The target is an HTH crp-type domain-containing protein from Burkholderiales, possibly a single domain of it, with the sequence: MNCRPHCAACCTAPSISSPIPGMPHGEAVAFQRLDQRLATCLLGRGSPITTTHQALADELGTVREMVTRLLKRFEQAGWLQLGRERITVLDARALRELAQGPV

The starting design is a 91-residue minibinder with the sequence: SEEEELDRFERLVKRASPEQRQALADRFIRMARRGRNLSRLFDVFLAIMMNLPLSKSTLERAARVLREKAGEDDERAQRAVDAFEREIRAL

Co-folded model of the target and the binder:
């Protein structure tokens, strides 16, 4: 009813279905925060990840600048290392904890 | 300077206790109203969204200030605010 179904489908194509325990919710399509969705996207790929920040932004339904900011924060936390069109995951457990945490 | 103030504020956001969350959000809104460095304001707002469990209404107030500062002619800034607002609506 609100948006067209496709406005969230490709951008939130989860590698893991995340049913919310208990009652049905209006957020049943797993609308995680953007940082959580980015972490999920990275975990769903084998490291090292060959991609661009723009390609990730397109996949996540956001803009390149947001992805760049988030990736730099993950790098500062020591969870990954950024290279030219390459992302190397250094701490997959930290990314998983973020992705599975509360919204 | 504004950049030094925002850097110190971001460090506070990352270590904030739950009791501090609303006060820090209100302080950010005041800083954003007088701030000139939009890129750094966006960085700090992202840190707020990642670290402080705030209500939609509080986040919407902050995003509204950032949209007002972005102005109609800065398409990159407008797209960034659109992305923030989309994330807030999904909460």
């Amino acid at each position: 009813m609100n948006c067209r179904p496709h406005c969230a489908a490709c951008c939130t194509a989860p590698s893991i279905s995340s049913p919310i325990p208990g009652m049905p919710h209006g957020e049943a399509v797993a609308f995680q925060r953007l940082d959580q969705r980015l972490a999920t996207c990275l975990l769903g790929r084998g490291s090292p990840i060959t991609t661009t920040h723009q390609a990730l932004a397109d996949e996540l339904g956001t803009v390149r600048e947001m992805v760049t900011r988030l990736l730099k924060r993950f790098e500062q936390a020591g969870w990954l290392q950024l290279g030219r069109e390459r992302i190397t995951v250094l701490d997959a457990r930290a990314l998983r904890e973020l992705a599975q945490g509360p919204v | 300077s504004e950049e030094e103030e925002l850097d110190r504020f971001e460090r506070l956001v990352k270590r904030a206790s739950p009791e501090q969350r609303q006060a820090l959000a209100d302080r950010f809104i005041r800083m954003a109203r007088r701030g000139r460095n939009l890129s750094r304001l966006f960085d700090v707002f992202l840190a707020i969204m990642m670290n402080l469990p705030l209500s939609k209404s509080t986040l919407e107030r902050a995003a509204r200030v950032l949209r007002e500062k972005a102005g109609e002619d800065d398409e990159r800034a407008q797209r960034a605010v659109d992305a923030f607002e989309r994330e807030i609506r999904a909460l």

The site comprises target residues L34, D35, R37, E65, M66, R69, L70 and R73 in helices, and F31, R33, G61, T62 and V63 in loops. The binder meets this mix of charged and nonpolar side chains mainly through helices 3 and 5, with a smaller contribution from helix 1. All structures and binding effects described here are computed, and none is measured in a laboratory.

## Design 1: E10D

According to the prediction, E10D makes the binder far better at holding the target. Binder residue 10, in helix 1, forms a salt bridge with target R73 both before and after the substitution. Aspartate is one methylene shorter and may hold the charge in a better position, although the contacts alone do not explain so large a gain. E10D is carried forward.

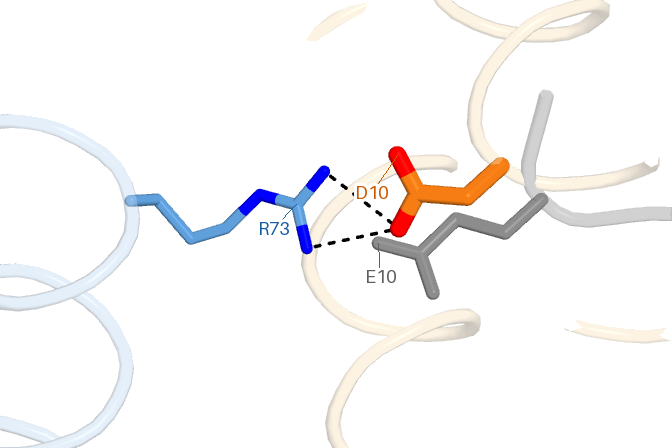
E10D beside target R73, with the old side chain in gray, the new one in orange and target residues in blue. In every panel, a dashed line is a polar contact in that particular model; a bond that most other predictions lack is treated as absent in the text.

## Design 2: A47F

With A47F, the binder is expected to bind the target far less avidly. A47, in helix 3, only grazes target R73, whereas phenylalanine rests against it. Elsewhere, binder R76 loses its salt bridge with target E65, which suggests that accommodating the ring shifts the interface. A47 stays.

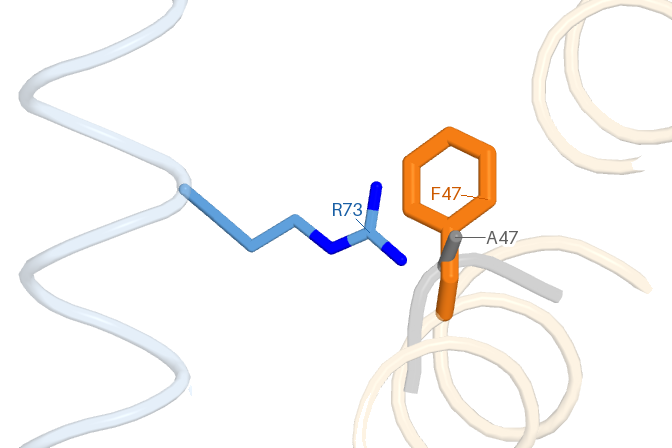
A47F and target R73.

## Design 3: A83Q

Relative to the best design so far, A83Q is predicted to bind far worse. A83, in helix 5, lies against target M66. Glutamine keeps that contact and also reaches target T62, with which it forms a hydrogen bond. The added contacts do not account for the loss, but the longer side chain may crowd a close approach between the proteins. The substitution is dropped.

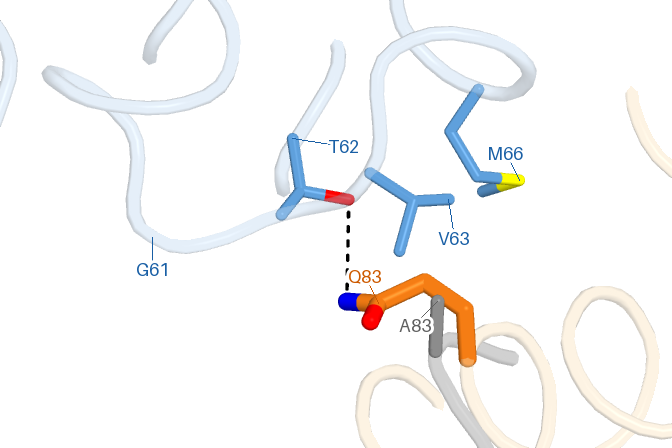
A83Q with target G61, T62, V63 and M66.

## Design 4: F84M

If F84M goes ahead, the best design so far is expected to remain the better binder. Both side chains at this helix 5 position contact target M66. A rigid aromatic ring plausibly offers the target methionine a broader, steadier surface than another flexible methionine does. F84 is retained.

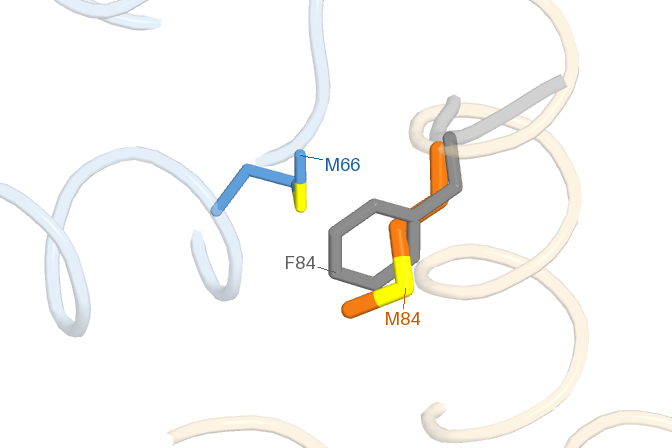
F84M and target M66.

## Design 5: A80F and R86L

The prediction for A80F with R86L is a binder about as good at holding the target as before. Both positions are in helix 5. A80 has only marginal contact with target V63, while F80 lies against target V63, E65, M66 and R69, and binder L46 gains contact with target M66. R86 brushes target G61 and T62, and L86 brushes only G61. The substitutions may each be neutral or may offset one another. Neither is kept.

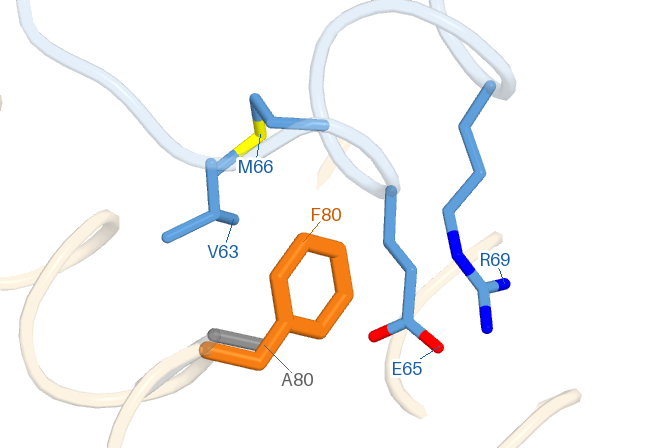
A80F with target V63, E65, M66 and R69.

## Design 6: D10E and F42M

With D10E and F42M, the modelled binder binds the target far less avidly. Residue 10 keeps its salt bridge with target R73, and residue 42, in helix 3, stays against target R69. However, binder D43 loses a backbone hydrogen bond with target R73, and binder M50 loses contact with target L70. Because D10E reverses the large gain of design 1, it could account for the decline, leaving the effect of F42M unknown. Both are dropped.

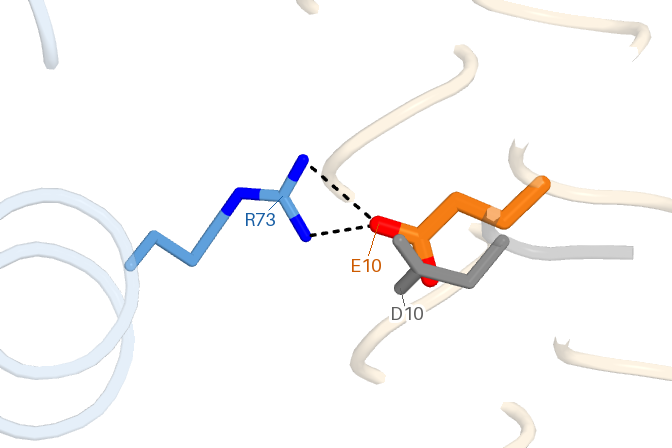
D10E and target R73.

## Design 7: D43A

Compared with the best design so far, D43A is computed to bind far worse. D43, in helix 3, lies against target R69, pairs with its charge and shares a backbone hydrogen bond with target R73. The alanine variant has no reliably modelled position on the target. Removing a carboxylate beside these arginines probably removes an important anchor, and D43 stays.

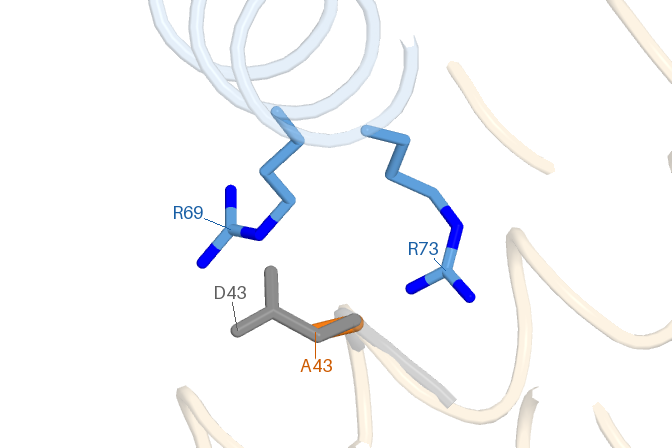
D43A, laid onto the earlier design's pose, with target R69 and R73.

## Design 8: A83I

If A83I is adopted, the best design so far is predicted to be much the better binder. Isoleucine extends the alanine's contact with target M66 to target V63, but further along helix 5, binder R76 moves away from target R64 and E65. A nonpolar replacement thus fails as polar glutamine does, which points to size as the likely problem. A83 is retained.

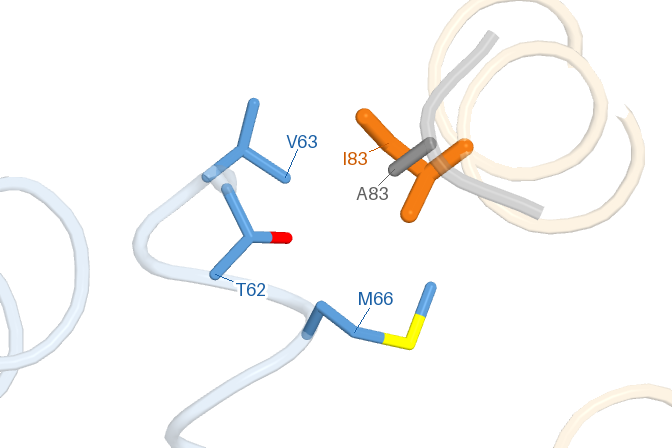
A83I with target T62, V63 and M66.

## Design 9: E87R

According to the prediction, E87R makes the binder far worse at holding the target. E87, in helix 5, forms a salt bridge with target R37, rests against target L34 and accepts a hydrogen bond from the L34 backbone. Arginine cannot accept that bond and would face a like charge, which probably explains why the variant cannot be placed on the target with confidence. E87 stays.

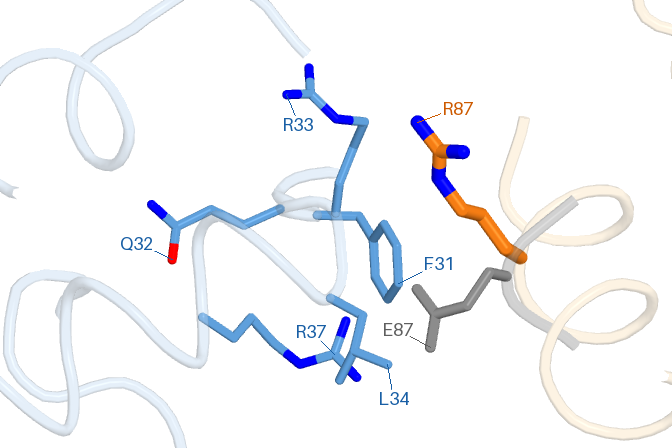
E87R, laid onto the earlier design's pose, with target F31, Q32, R33, L34 and R37.

## Design 10: A83L

With A83L, the binder is expected to bind the target much less avidly. Alanine sits against target M66, whereas the leucine variant yields no dependable arrangement of the complex. Together with the glutamine and isoleucine results, this suggests that position 83 has little spare room. The substitution is dropped.

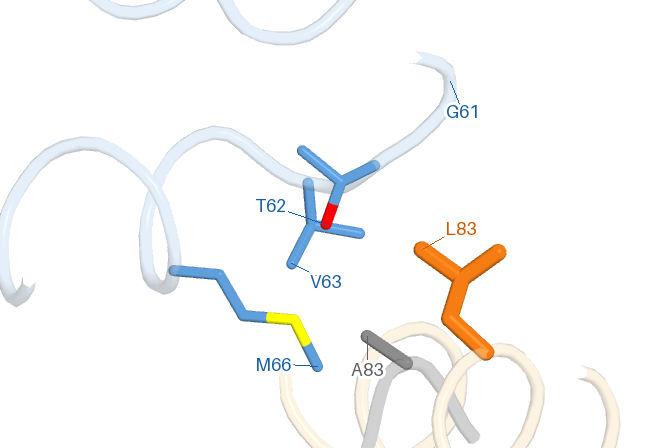
A83L with target G61, T62, V63 and M66.

## Design 11: R76S

Relative to the best design so far, R76S is predicted to bind better. R76, in helix 5, forms a salt bridge with target E65 but also lies close to the positive charge of target R64. Serine gives up both interactions and only skims E65. Relief of the repulsion appears to be worth more than the salt bridge. R76S is carried forward alongside E10D.

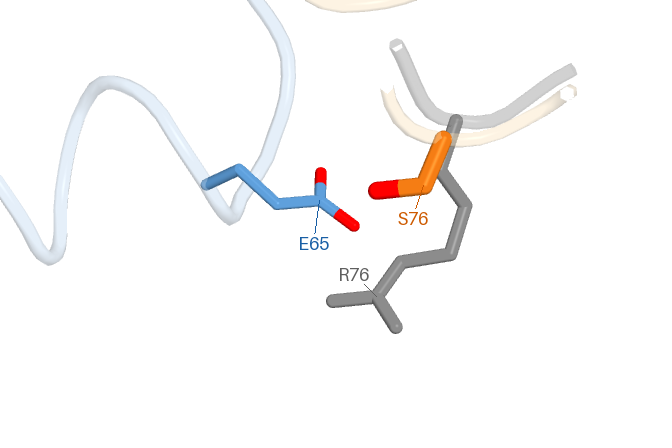
R76S and target E65.

## Design 12: M49W

If M49W goes ahead, the best design so far is expected to remain by far the better binder. M49, in helix 3, hardly reaches target R33, while tryptophan presses against it. The contacts give no clear reason for the loss, though the bulky indole may fit poorly beside this target loop. M49 stays.

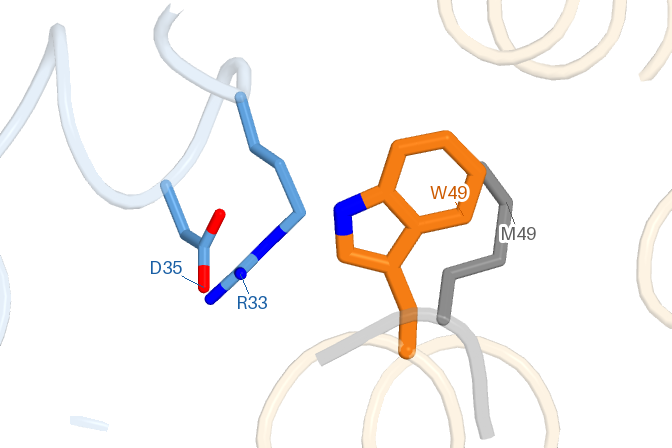
M49W with target R33 and D35.

## Design 13: M50R

The prediction is that M50R makes the binder far worse at holding the target. M50, in helix 3, lies against target D35 and shares a backbone hydrogen bond with target R33. With arginine, the placement of the binder becomes uncertain. Although arginine could in principle pair with D35, its charge probably suits neither the nearby target arginines nor nonpolar target L70. The substitution is dropped.

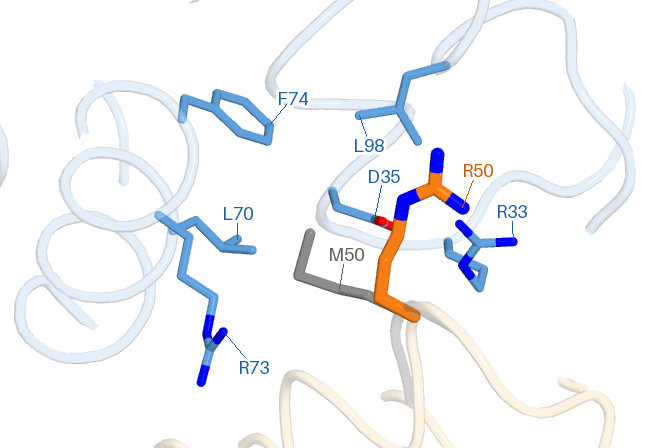
M50R, laid onto the earlier design's pose, with target R33, D35, L70, R73, F74 and L98.

## Design 14: M50E

With M50E, the modelled binder binds the target far less avidly. Glutamate gains a salt bridge with target R73, but brings its negative charge against target D35 and loses the backbone hydrogen bond with target R33. Binder D43 also loses its backbone hydrogen bond with R73, and binder L46 its contact with target R69. Since both charges fail here, this mixed environment appears to favor a neutral side chain. M50 is retained.

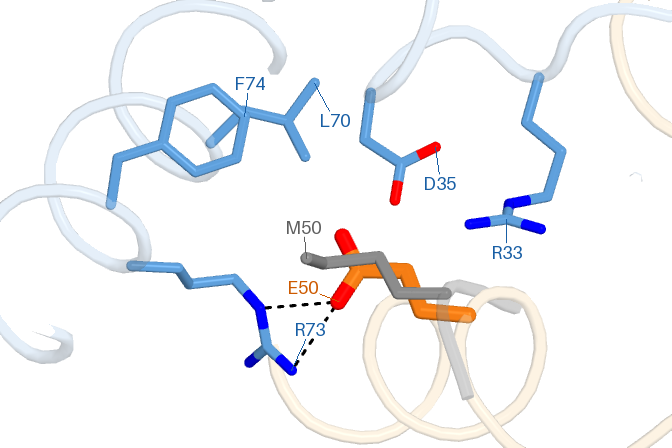
M50E with target R33, D35, L70, R73 and F74.

## Design 15: F42L and A80Q

Against the best design so far, F42L with A80Q is predicted to bind better. Leucine preserves the contact of residue 42 with target R69 using a smaller side chain. A80 has no persistent target contact at this stage, whereas Q80 lies along target E65 and forms a hydrogen bond with R69. Binder A83 loses contact with target M66. A neutral amide plausibly suits the space between oppositely charged target residues, but neither substitution is tested alone, so the gain belongs to the pair. Both are carried forward.

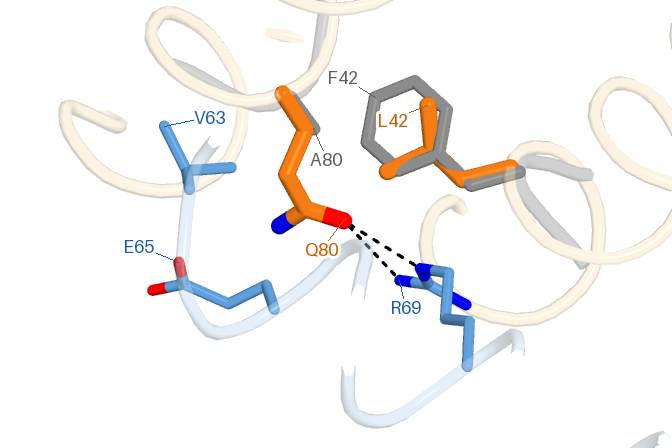
A80Q and F42L with target V63, E65 and R69.

## Design 16: R86Q

If R86Q is adopted, the best design so far is expected to be roughly matched as a binder. R86 has only glancing contact with the target loop at G61, T62 and V63, while glutamine forms a hydrogen bond with the G61 backbone. That bond may add little because it replaces bonds to water. R86 stays.

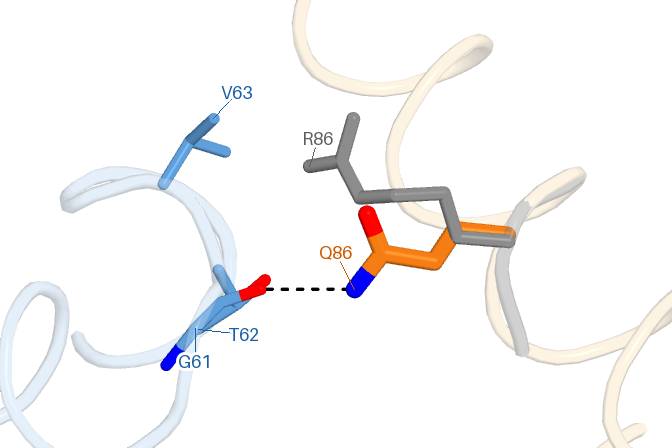
R86Q with target G61, T62 and V63.

## Design 17: A47Y

According to the prediction, A47Y leaves the binder far worse at holding the target. Tyrosine turns the alanine's slight contact with target R73 into a full one. Binder M50 gains contact with target R33 and loses it with L70, and binder A83 again meets target M66. As with phenylalanine, the ring seems to shift the interface unfavorably. The substitution is dropped.

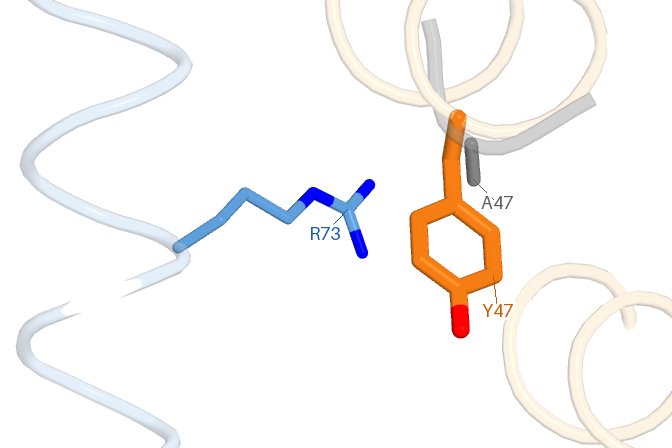
A47Y and target R73.

## Design 18: A47W

With A47W, the binder is expected to bind the target less avidly. Tryptophan also rests against target R73, which alanine scarcely reaches, and binder D43 gains a salt bridge with that arginine. The bridge may explain why the loss is smaller than with phenylalanine or tyrosine, even though this ring is the largest. A47 is retained.

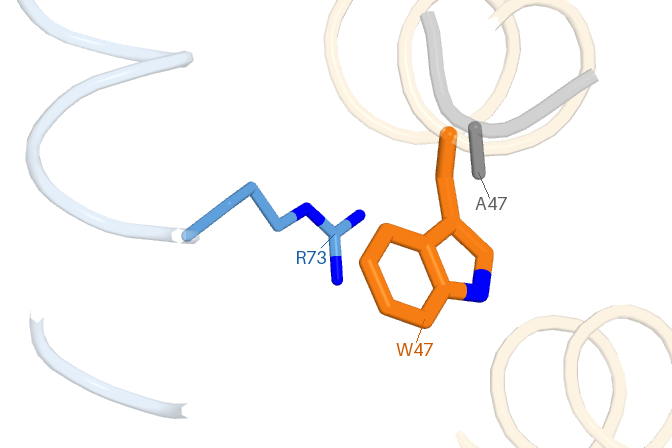
A47W and target R73.

## The final design

The best design overall is design 15, which carries E10D, F42L, R76S and A80Q. It is predicted to bind far better than the starting design, with a confidently modelled interface. Its sequence is: SEEEELDRFDRLVKRASPEQRQALADRFIRMARRGRNLSRLLDVFLAIMMNLPLSKSTLERAARVLREKAGEDDESAQRQVDAFEREIRAL

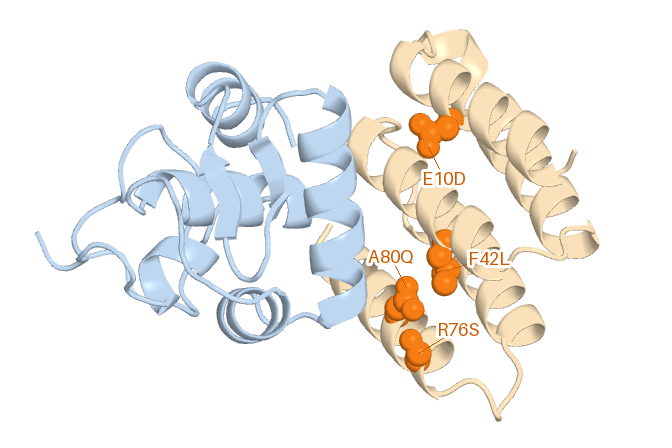
The whole final complex, with the target in pale blue, the binder in pale orange and side chains that differ from the start as orange spheres.

## What the target favors

The predictions favor acidic side chains facing the target's arginines: binder D10 at R73, D43 at R69 and E87 at R37. Length matters, with aspartate preferred to glutamate at position 10. Binder S39 adds hydrogen bonding to target R69, although it is never varied.

Nonpolar side chains carry much of the remaining modelled interface. Binder L42 and L46 lie against target R69, L46 and M50 meet target L70, and A90 meets target F31. At position 84, phenylalanine is favored over methionine against target M66.

Near target E65, the predictions favor a small neutral residue at position 76, and glutamine at 80 when paired with leucine at 42. In the final model, binder S76 forms a hydrogen bond with E65, Q80 lies along it and R79 supplies the salt bridge.

The predictions argue against aromatic rings at binder position 47, tryptophan at 49, either charge at 50, larger replacements for A83, and removing or reversing the charges at 43 and 87. Position 86 appears comparatively tolerant. Added contact alone is a poor guide on this target, and the favored designs combine well-placed charges with small side chains where room appears limited.